A phenylalanine that sits in a loop, directly after an arginine, is the most distinctive residue of the site on this target, a restriction endonuclease or possibly one domain of it. The binder is an antibody Fv. All structures here are predicted, and every verdict on binding is computed from them rather than measured.

Target sequence: MANRITAASEGTERRQAPRPDITVMRETVQILLDPDAVVLPPAADELETLTQTIRGHLELLIPEVEQSVRLLKKDSIHRYCALACVGEARGKLRAEPSRRFGAEVGHARRLARTLNALCDHYENLGERP

Starting design: VH: QVQLVQSGAEVKKPGSSVKVSCKASGYTFTYYTMEWVRQAPGQGLEWMGIINPGSGETDYNQRFKGRVTITADESTSTAYMELSSLRSEDTAVYYCARSYNMMIIVAGLWGQGTLVTVSS VL: DIVMTQTPLSLSVTPGQPASISCRSSQSLVDSDGESDLHWYLQKPGQSPQLLIYEVDFRASGVPDRFSGSGSGTDFTLKISRVEAEDVGVYYCMQSSFSPNTFGQGTKLEIK

Backbone model:
């Protein structure tokens, strides 16, 4: 099997690497992104902890997405979109919240949106034949 | 039901002060920010400032420098905007507005407006 | 202060036709977080303003999907894919990236 466009069938390589826990990542972002939130806003130190957790999740998931797209053709729209999302995630990891009123919550939410999108790409790439 | 109910219209003389109230109901007052925006007759919208009722933190439009004071009373779930040294150009409808939700600090729920007329 | 300039200032649209409103800021709205805090409001005749679009392209709850926002940096656009009679009023863009928050001068939309 020399041509591996459908690398999802190559399970041995994936079993050797630790798999990111997408369920945990989704639960974390839900704290910030749930439009029906009846949950109190995080206190300042809880918000900082959530922010650092999401940053850690992004740092874990970025290389996994990059590895998954290696098996797609270079002109694949799915490869292009996934790598664009990785670029966005790296940019957000370097960004600092502004000094505007309420900027720390906005920053955390933007990281969470990026992580959620990256989770989508990771899962979609894992399901492609 | 979530709503903001503002105090009634006022007629004021130049040099005096006005204090507009904004009574919140149907939600936890200290969890959302409150901002104030005014609209002179036939004109656009002008942002005045914002308060976090939970912390007391404020931010003001510096063009009103020292004339505007925004406060909040948790015990009555009421925000206040006081504008001092009134001039005829302060004639406007004054709105309070709550943040869209607890995480998105953008005016999303608006009071009915309070007309303040400044005339001699 | 950041000046927000809307074009056109007045717009007359046949029902069912699209409409497009432009909003330009006097400087980039990209803050240190790398995002633009640009929002759109509608003030219907005799009413308080209502939020339509927040953070460039997110629709507020209850806003029909015929409303959409786009743009970045200094140039932003609100589009209505099919104008309806209930859409009449004055549309404002507003930036909250930098203090003080500032509004555009408004665009009056009318049905012809």
């Amino acid at each position: 099997m020399a041509n591996r466009i459908t690398a999802a069938s190559e399970g041995t390589e994936r079993r050797q690497a630790p798999r990111p826990d997408i369920t945990v990542m989704r639960e974390t972002v839900q704290i910030l992104l749930d439009p029906d939130a009846v949950v109190l806003p995080p206190a300042a130190d809880e918000l900082e902890t959530l922010t650092q957790t999401i940053r850690g999740h992004l740092e874990l998931l970025i290389p996994e997405v990059e590895q998954s797209v290696r098996l797609l053709k270079k002109d694949s729209i799915h490869r292009y979109c996934a790598l664009a999302c990785v670029g966005e995630a790296r940019g957000k990891l370097r960004a600092e919240p502004s000094r505007r009123f309420g900027a720390e919550v906005g920053h955390a939410r933007r990281l969470a949106r990026t992580l959620n999108a990256l989770c989508d790409h990771y899962e979609n790439l894992g399901e492609r034949p | 039901q979530v709503q903001l109910v503002q105090s009634g219209a006022e007629v004021k003389k130049p040099g005096s002060s006005v204090k507009v109230s904004c009574k919140a109901s149907g939600y936890t007052f200290t969890y959302y920010t409150m901002e104030w925006v005014r609209q002179a007759p036939g004109q656009g919208l002008e942002w005045m400032g914002i308060i976090n009722p939970g912390s007391g933190e404020t931010d003001y439009n510096q063009r009103f420098k020292g004339r505007v004071t925004i406060t909040a009373d948790e015990s009555t779930s009421t925000a206040y905007m006081e504008l001092s040294s009134l001039r005829s150009e302060d004639t406007a409808v004054y709105y309070c507005a709550r943040s869209y939700n607890m995480m998105i600090i953008v005016a999303g729920l608006w009071g009915q407006g309070t007309l303040v007329t400044v005339s001699s | 202060d950041i000046v927000m300039t809307q074009t056109p200032l007045s717009l007359s649209v046949t029902p069912g036709q699209p409409a497009s409103i432009s909003c330009r800021s006097s400087q980039s709205l990209v803050d240190s977080d790398g995002e633009s805090d640009l929002h759109w409001y509608l003030q219907k005749p005799g009413q308080s303003p209502q939020l339509l679009i927040y953070e460039v392209d997110f629709r507020a709850s209850g806003v029909p999907d015929r409303f959409s926002g786009s743009g970045s940096g200094t140039d932003f656009t609100l589009k209505i894919s099919r104008v309806e009679a209930e859409d009449v009023g004055v549309y404002y863009c507003m930036q909250s990236s930098f203090s003080p928050n500032t509004f555009g001068q408004g665009t009056k939309l009318e049905i012809k």

Binder residues are labelled heavy or light and numbered sequentially along each chain, not by an antibody scheme. Residues without a chain label belong to the target. The starting design cannot be placed on the target with confidence.

Trial 1. With heavy Met102Val/Met103Tyr installed, the design is predicted to be a superior binder to the start. The complex now takes a defined shape, with heavy Tyr103 of CDR-H3 lying against the target's helical residues Leu32 and Val105. Heavy Val102 finds no consistent partner. An aromatic ring suits this nonpolar patch, so the tyrosine is the likelier contributor, although the trial does not separate the mutations. Both carry forward.

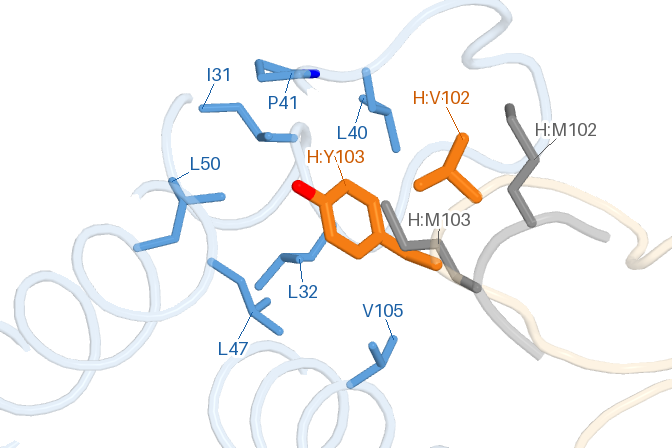
Heavy Met102Val/Met103Tyr near target Ile31, Leu32 and Val105, with old side chains in gray, new ones in orange and target residues in blue. Only one of the repeated predictions is pictured each time, with dashes for its possible hydrogen bonds; the text counts only contacts that most of the models share.

Trial 2. Light Glu35Phe/Tyr54Glu/Phe58Trp is modeled, and it appears to impair binding severely. Beforehand, light Glu35 in CDR-L1 forms a salt bridge with Lys92 and rests against Arg110, despite the like charge of nearby Glu88. Light Tyr54 in the framework grazes Pro35 and Arg109, and light Phe58 in CDR-L2 lies against Arg113. The variant has no reliable placement, so the loss of the acid beside Lys92 is only one possible cause. None of the mutations is kept.

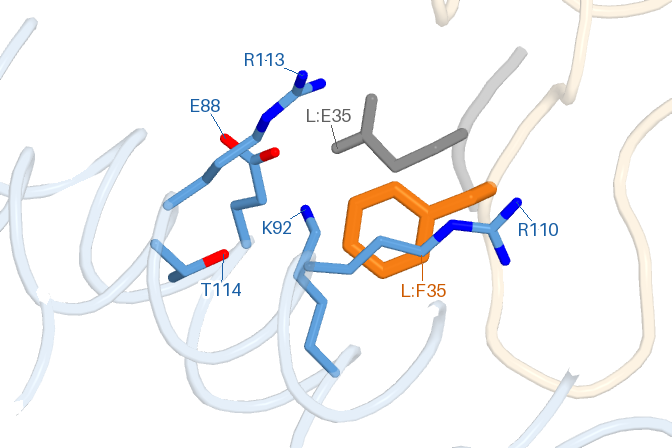
Light Glu35Phe among target Glu88, Lys92, Arg110 and Arg113.

Trial 3. If light Asp31Leu is tested, it is expected to come out ahead of the best design so far. This CDR-L1 position gives up a salt bridge with Arg110, which the leucine only brushes. Neighboring light Asp33 shifts its packing from His107 to Lys92. The contacts do not readily explain the gain, though removing an acid from a loop crowded with them may ease repulsion. Light Leu31 carries forward.

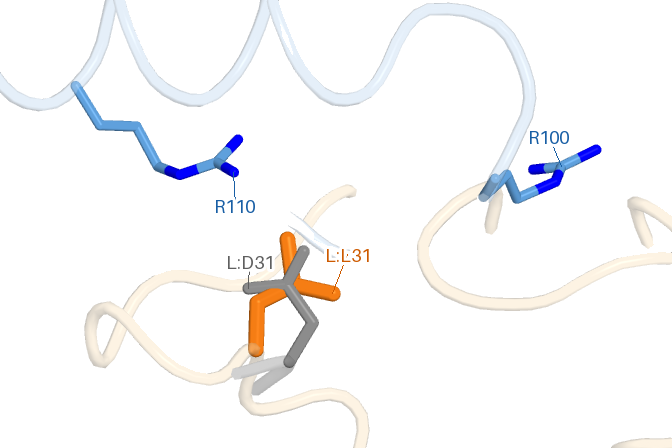
Light Asp31Leu beside target Arg100 and Arg110.

Trial 4. The variant with heavy Asp59Arg/Ile104Val and light Phe58Trp/Phe98His is set against the best design so far, and its computed binding is far inferior. In the parent, heavy Asp59 in CDR-H2 pairs with Arg100 and lies against Phe101, the loop phenylalanine. Heavy Ile104 meets Pro35 and Arg109, light Phe58 meets Arg113, and light Phe98 just reaches Arg100. No trustworthy complex emerges for the variant. An arginine facing Arg100 plausibly turns attraction into repulsion, but the other mutations may share the blame. All are dropped.

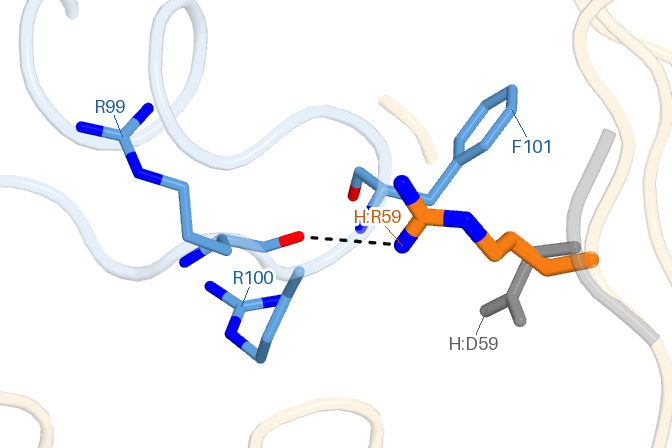
Heavy Asp59Arg next to target Arg99, Arg100 and Phe101.

Trial 5. Following light Ser99Gly, the complex is predicted to be about equally stable. The serine in CDR-L3 rests against Arg100, whereas glycine makes only a glancing contact. That small side chain seems to add little to the hold on the target loop. The best design so far keeps light Ser99.

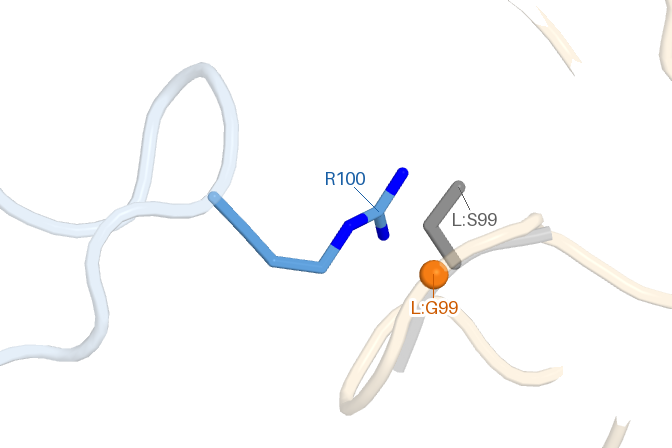
Light Ser99Gly beside target Arg100.

Trial 6. With light Glu35Leu/Glu55Phe installed, the design is expected to prove a far inferior binder. Light Glu35 supplies the salt bridge to Lys92, and light Glu55 in CDR-L2 supplies those to Arg109 and Arg113. Their nonpolar replacements cannot balance these positive charges, and the variant settles into no dependable arrangement. This basic, helical face probably needs acidic partners, though the cost of each mutation alone is unknown. Both glutamates stay.

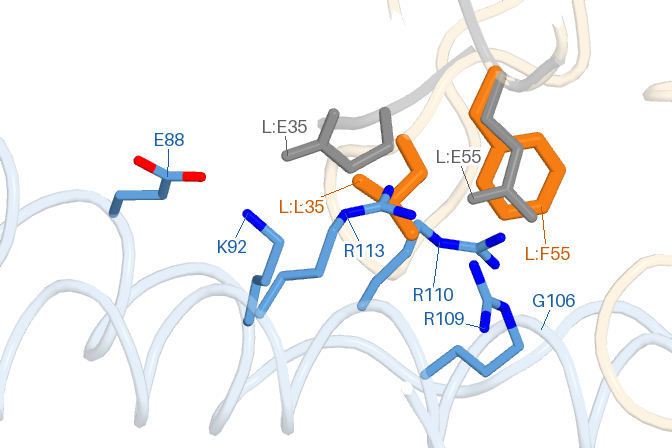
Light Glu35Leu/Glu55Phe, laid onto the earlier design's pose, with target Glu88, Lys92, Arg109, Arg110 and Arg113.

Trial 7. The mutation modeled here is heavy Tyr103Met, and it appears to impair binding. Methionine keeps Leu32 and Val105 and reaches Pro42, but lets go of Ile31. Elsewhere, heavy Val102 loses the contact it has by now made with Val39, and light Asp33 loses a hydrogen bond to His107. This reversion isolates part of trial 1 and suggests that a broad, rigid ring seats the loop better than a flexible chain does. Heavy Tyr103 stays.

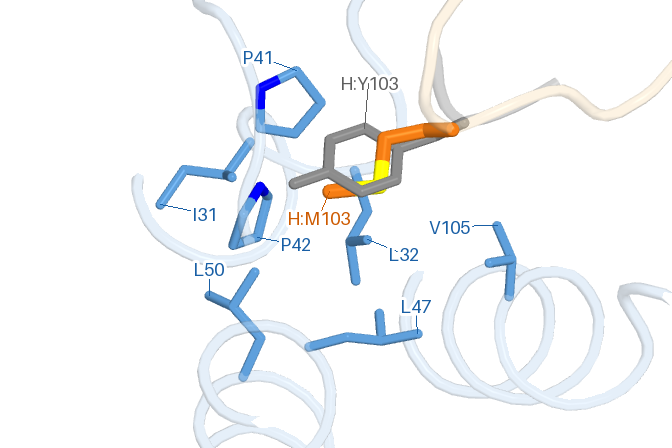
Heavy Tyr103Met among target Ile31, Leu32, Pro42 and Val105.

Trial 8. If heavy Thr28Ile/Asn101Gly/Val102Pro is tested together with light Ser32Pro, the prediction puts it ahead of the best design so far. Heavy Asn101 and light Ser32 give up hydrogen bonds to the backbones of Pro35 and Glu96, respectively, and their replacements only skim the target. Heavy Pro102 lies against Pro42, whereas the valine meets Val39, and heavy position 28 makes no lasting contact either way.

Elsewhere, light Asp57 gains a salt bridge with Arg113, light Asp33 moves from Lys92 back to His107, and light Ser99 eases off Arg100. Glycine and proline alter the shapes a backbone can take, so better loop geometry may outweigh the lost hydrogen bonds. No single mutation can be credited, and all four carry forward.

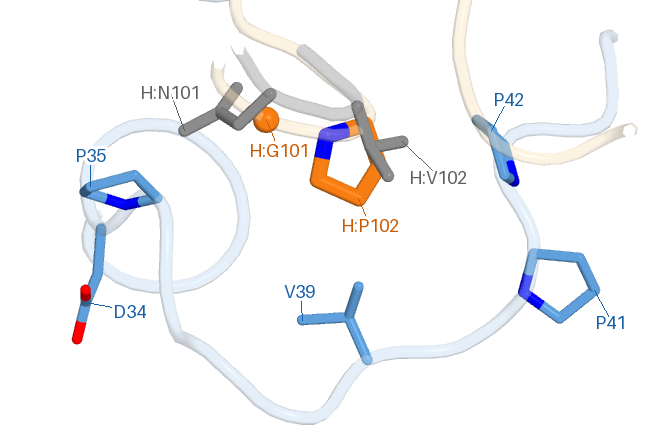
Heavy Asn101Gly/Val102Pro near target Pro35, Val39 and Pro42.

Trial 9. The variant with heavy Ile28Thr/Pro102Val and light Phe58Thr is set against the best design so far, and its predicted binding is superior. Heavy Val102 now reaches Val39 as well as Pro42, while heavy Thr28 remains without a steady partner. Light Thr58 only grazes Arg113, against which the phenylalanine lies more fully. The valine's wider nonpolar contact is a reasonable explanation, but the smaller light-chain residue could also help. All three carry forward.

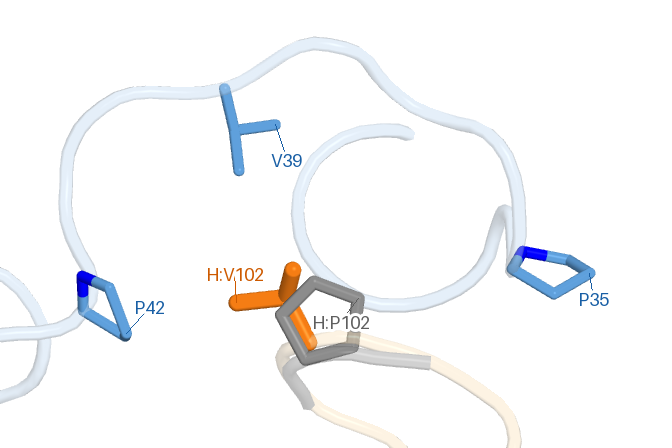
Heavy Pro102Val with target Pro35, Val39 and Pro42.

Trial 10. Following heavy Tyr31Phe and light Tyr54Glu, the modeled complex is far less stable. In the parent, heavy Tyr31 in CDR-H1 rests on Pro41 and Pro42, and light Tyr54 brushes Leu33, Pro35 and Arg109. The variant cannot be positioned with confidence. Light Tyr54Glu also features in trial 2, hinting that a charge is unwelcome at this partly nonpolar edge, but neither trial isolates it. Both tyrosines stay.

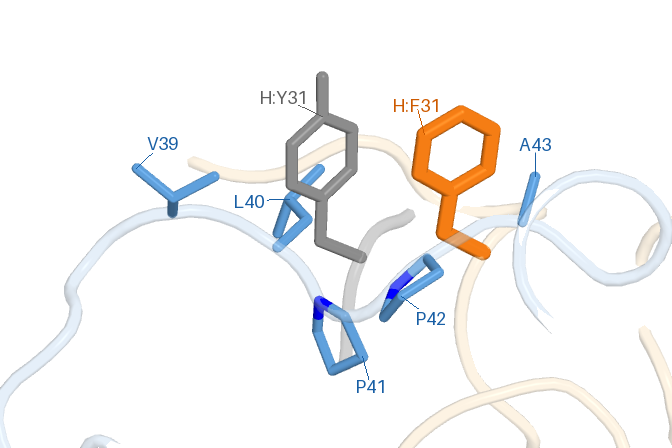
Heavy Tyr31Phe beside target Val39, Pro41 and Pro42.

Trial 11. With heavy Asn52Glu/Tyr103Arg and light Asp57Glu installed, the design is predicted to be an inferior binder. By this stage heavy Tyr103 sits in a hydrophobic pocket lined by Ile31, Leu32, Pro42, Leu47, Leu50 and Val105. Arginine hydrogen-bonds to the Ile31 backbone but packs only against Leu32 and Val105, and heavy Val102 slips off Val39. Light Glu57 keeps the aspartate's charge yet loses its salt bridge with Arg113, while heavy position 52 stays against Phe101. The poorly filled pocket and the missing salt bridge are both plausible costs. Nothing is kept.

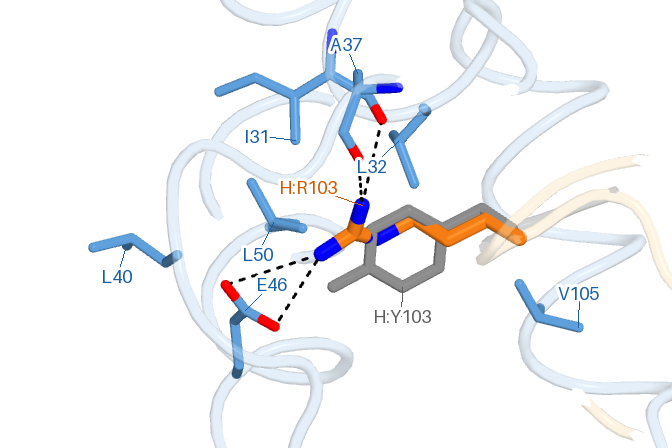
Heavy Tyr103Arg among target Ile31, Leu32, Glu46, Leu50 and Val105.

Trial 12. Light Leu31Asp/Thr58Tyr/Ser99Tyr is modeled, and it appears to weaken binding greatly. Each new residue gains something locally: light Asp31 pairs with Arg110, light Tyr58 lies against Arg113 and hydrogen-bonds to it, and light Tyr99 meets Phe101. Light Glu55 also adds a backbone hydrogen bond to Arg113. However, Arg100 loses its salt bridge with heavy Asp59 and its hydrogen bonds with light Ser96 and light Asn101. The bulky tyrosine in CDR-L3 may disturb that network, and undoing trial 3 probably adds to the cost. The mutations are dropped.

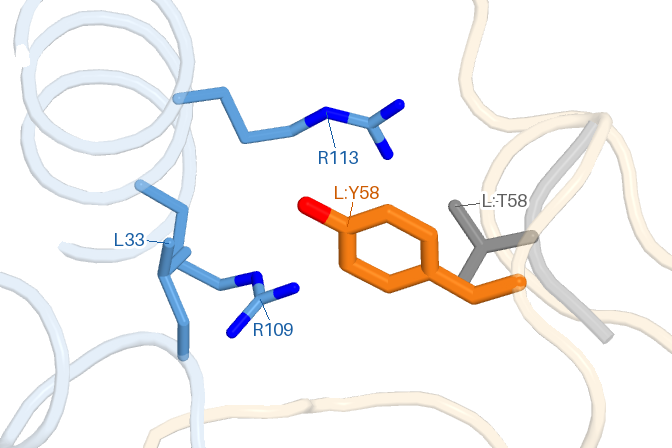
Light Thr58Tyr near target Leu33, Arg109 and Arg113.

Trial 13. If heavy Asp59Trp/Ile105Tyr is tested with light Glu55Trp/Ser97Ala, it is expected to fall far behind the best design so far. Heavy Trp59 lies against Arg100 and Phe101, and light Trp55 against Arg109 and Arg113, but the salt bridges of the original acids are gone. Heavy Tyr105 extends from Val105 to Phe101 and Gly102, light Ala97 makes a backbone hydrogen bond to Arg100, and light Asp37 picks up salt bridges with Arg100 and Arg109.

Meanwhile, heavy Ile104 loses its packing with Arg109, light Glu35 its packing with Lys92, and light Asn101 its hydrogen bond to Arg100. A likely reading is that added aromatic surface does not replace well-placed charge pairs. None of the mutations carries forward.

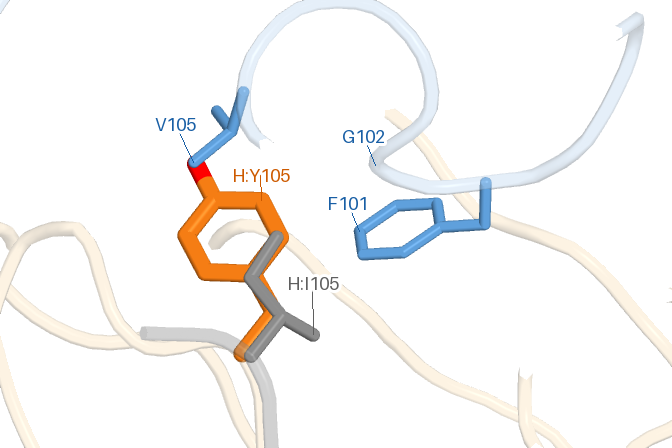
Heavy Ile105Tyr with target Phe101, Gly102 and Val105.

Trial 14. The heavy Tyr31Phe/Tyr103Glu variant is set against the best design so far, and its computed binding is far inferior. Heavy Phe31 meets Val39 instead of Pro41 and Pro42. Heavy Glu103 retains only Leu32 from the pocket and turns to Arg109, with packing and a backbone hydrogen bond. Burying a carboxylate among nonpolar side chains is costly, which may explain much of the drop, although heavy Tyr31Phe could contribute too. Neither is kept.

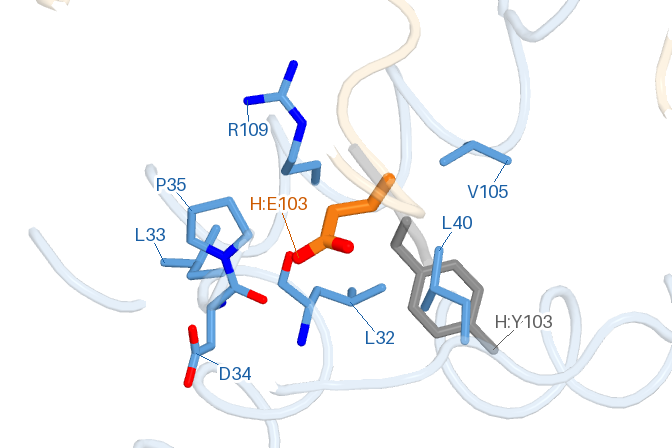
Heavy Tyr103Glu near target Leu32, Pro35, Val105 and Arg109.

Trial 15. Following heavy Tyr103Val, the complex is predicted to be much less stable. Valine still touches Leu32, Pro42 and Val105 but falls short of Ile31, Leu47 and Leu50. Heavy Tyr31 also loses Pro42, and heavy Val102 loses Val39. As this is a lone mutation, it suggests that hydrophobicity is not enough: the side chain needs the size to fill the pocket and support its neighbors. Heavy Tyr103 stays.

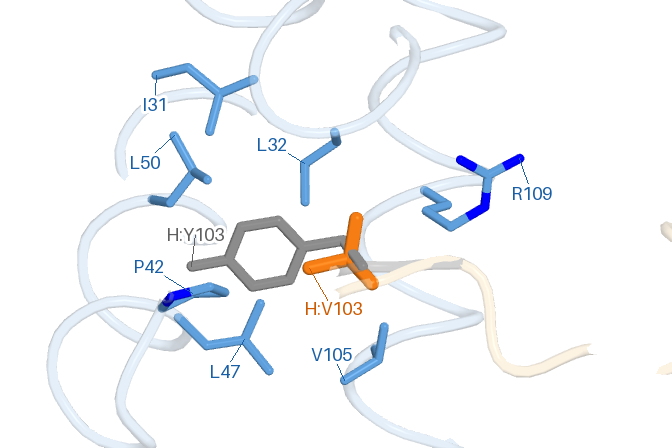
Heavy Tyr103Val among target Ile31, Leu32, Pro42, Leu47, Leu50 and Val105.

The best design overall comes from trial 9 and differs from the start by heavy Asn101Gly/Met102Val/Met103Tyr and light Asp31Leu/Ser32Pro/Phe58Thr. It is predicted to bind far better than the start, with moderate confidence in the modeled interface.

Final design: VH: QVQLVQSGAEVKKPGSSVKVSCKASGYTFTYYTMEWVRQAPGQGLEWMGIINPGSGETDYNQRFKGRVTITADESTSTAYMELSSLRSEDTAVYYCARSYGVYIIVAGLWGQGTLVTVSS VL: DIVMTQTPLSLSVTPGQPASISCRSSQSLVLPDGESDLHWYLQKPGQSPQLLIYEVDTRASGVPDRFSGSGSGTDFTLKISRVEAEDVGVYYCMQSSFSPNTFGQGTKLEIK

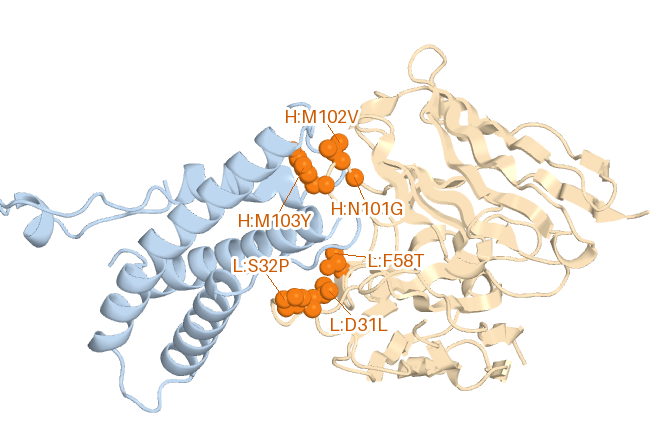
The whole final complex, with the target in pale blue, the binder in pale orange and side chains that differ from the start as orange spheres.

Against this target, the predictions favor a large aromatic side chain at heavy position 103, where tyrosine fills the pocket around Leu32 and Val105 and outperforms methionine and valine in direct comparisons. Nonpolar packing surrounds it: heavy Tyr31 on Pro41 and Pro42, heavy Val102 on Val39 and Pro42, heavy Tyr100 and heavy Ile104 on Pro35, and heavy Ile105 on Val105.

At the target loop, the favored design cradles Phe101 with heavy Thr33 and CDR-H2, and holds Arg100 with the acid of heavy Asp59 and hydrogen bonds from CDR-L3, where light position 99 can be serine or glycine. Along the basic helical face it places acids: light Glu35 for Lys92, light Asp33 and light Asp37 for Arg110, light Glu55 for Arg109 and Arg113, and light Asp57 for Arg113. Not every salt bridge helps, since leucine is preferred to aspartate at light position 31.

The predictions most clearly disfavor a small or flexible residue at heavy position 103. On the weaker evidence of combined mutations, they also argue against a charge there or at light position 54, bulk at light position 99, and the loss of the acids at heavy position 59 and light positions 35 and 55.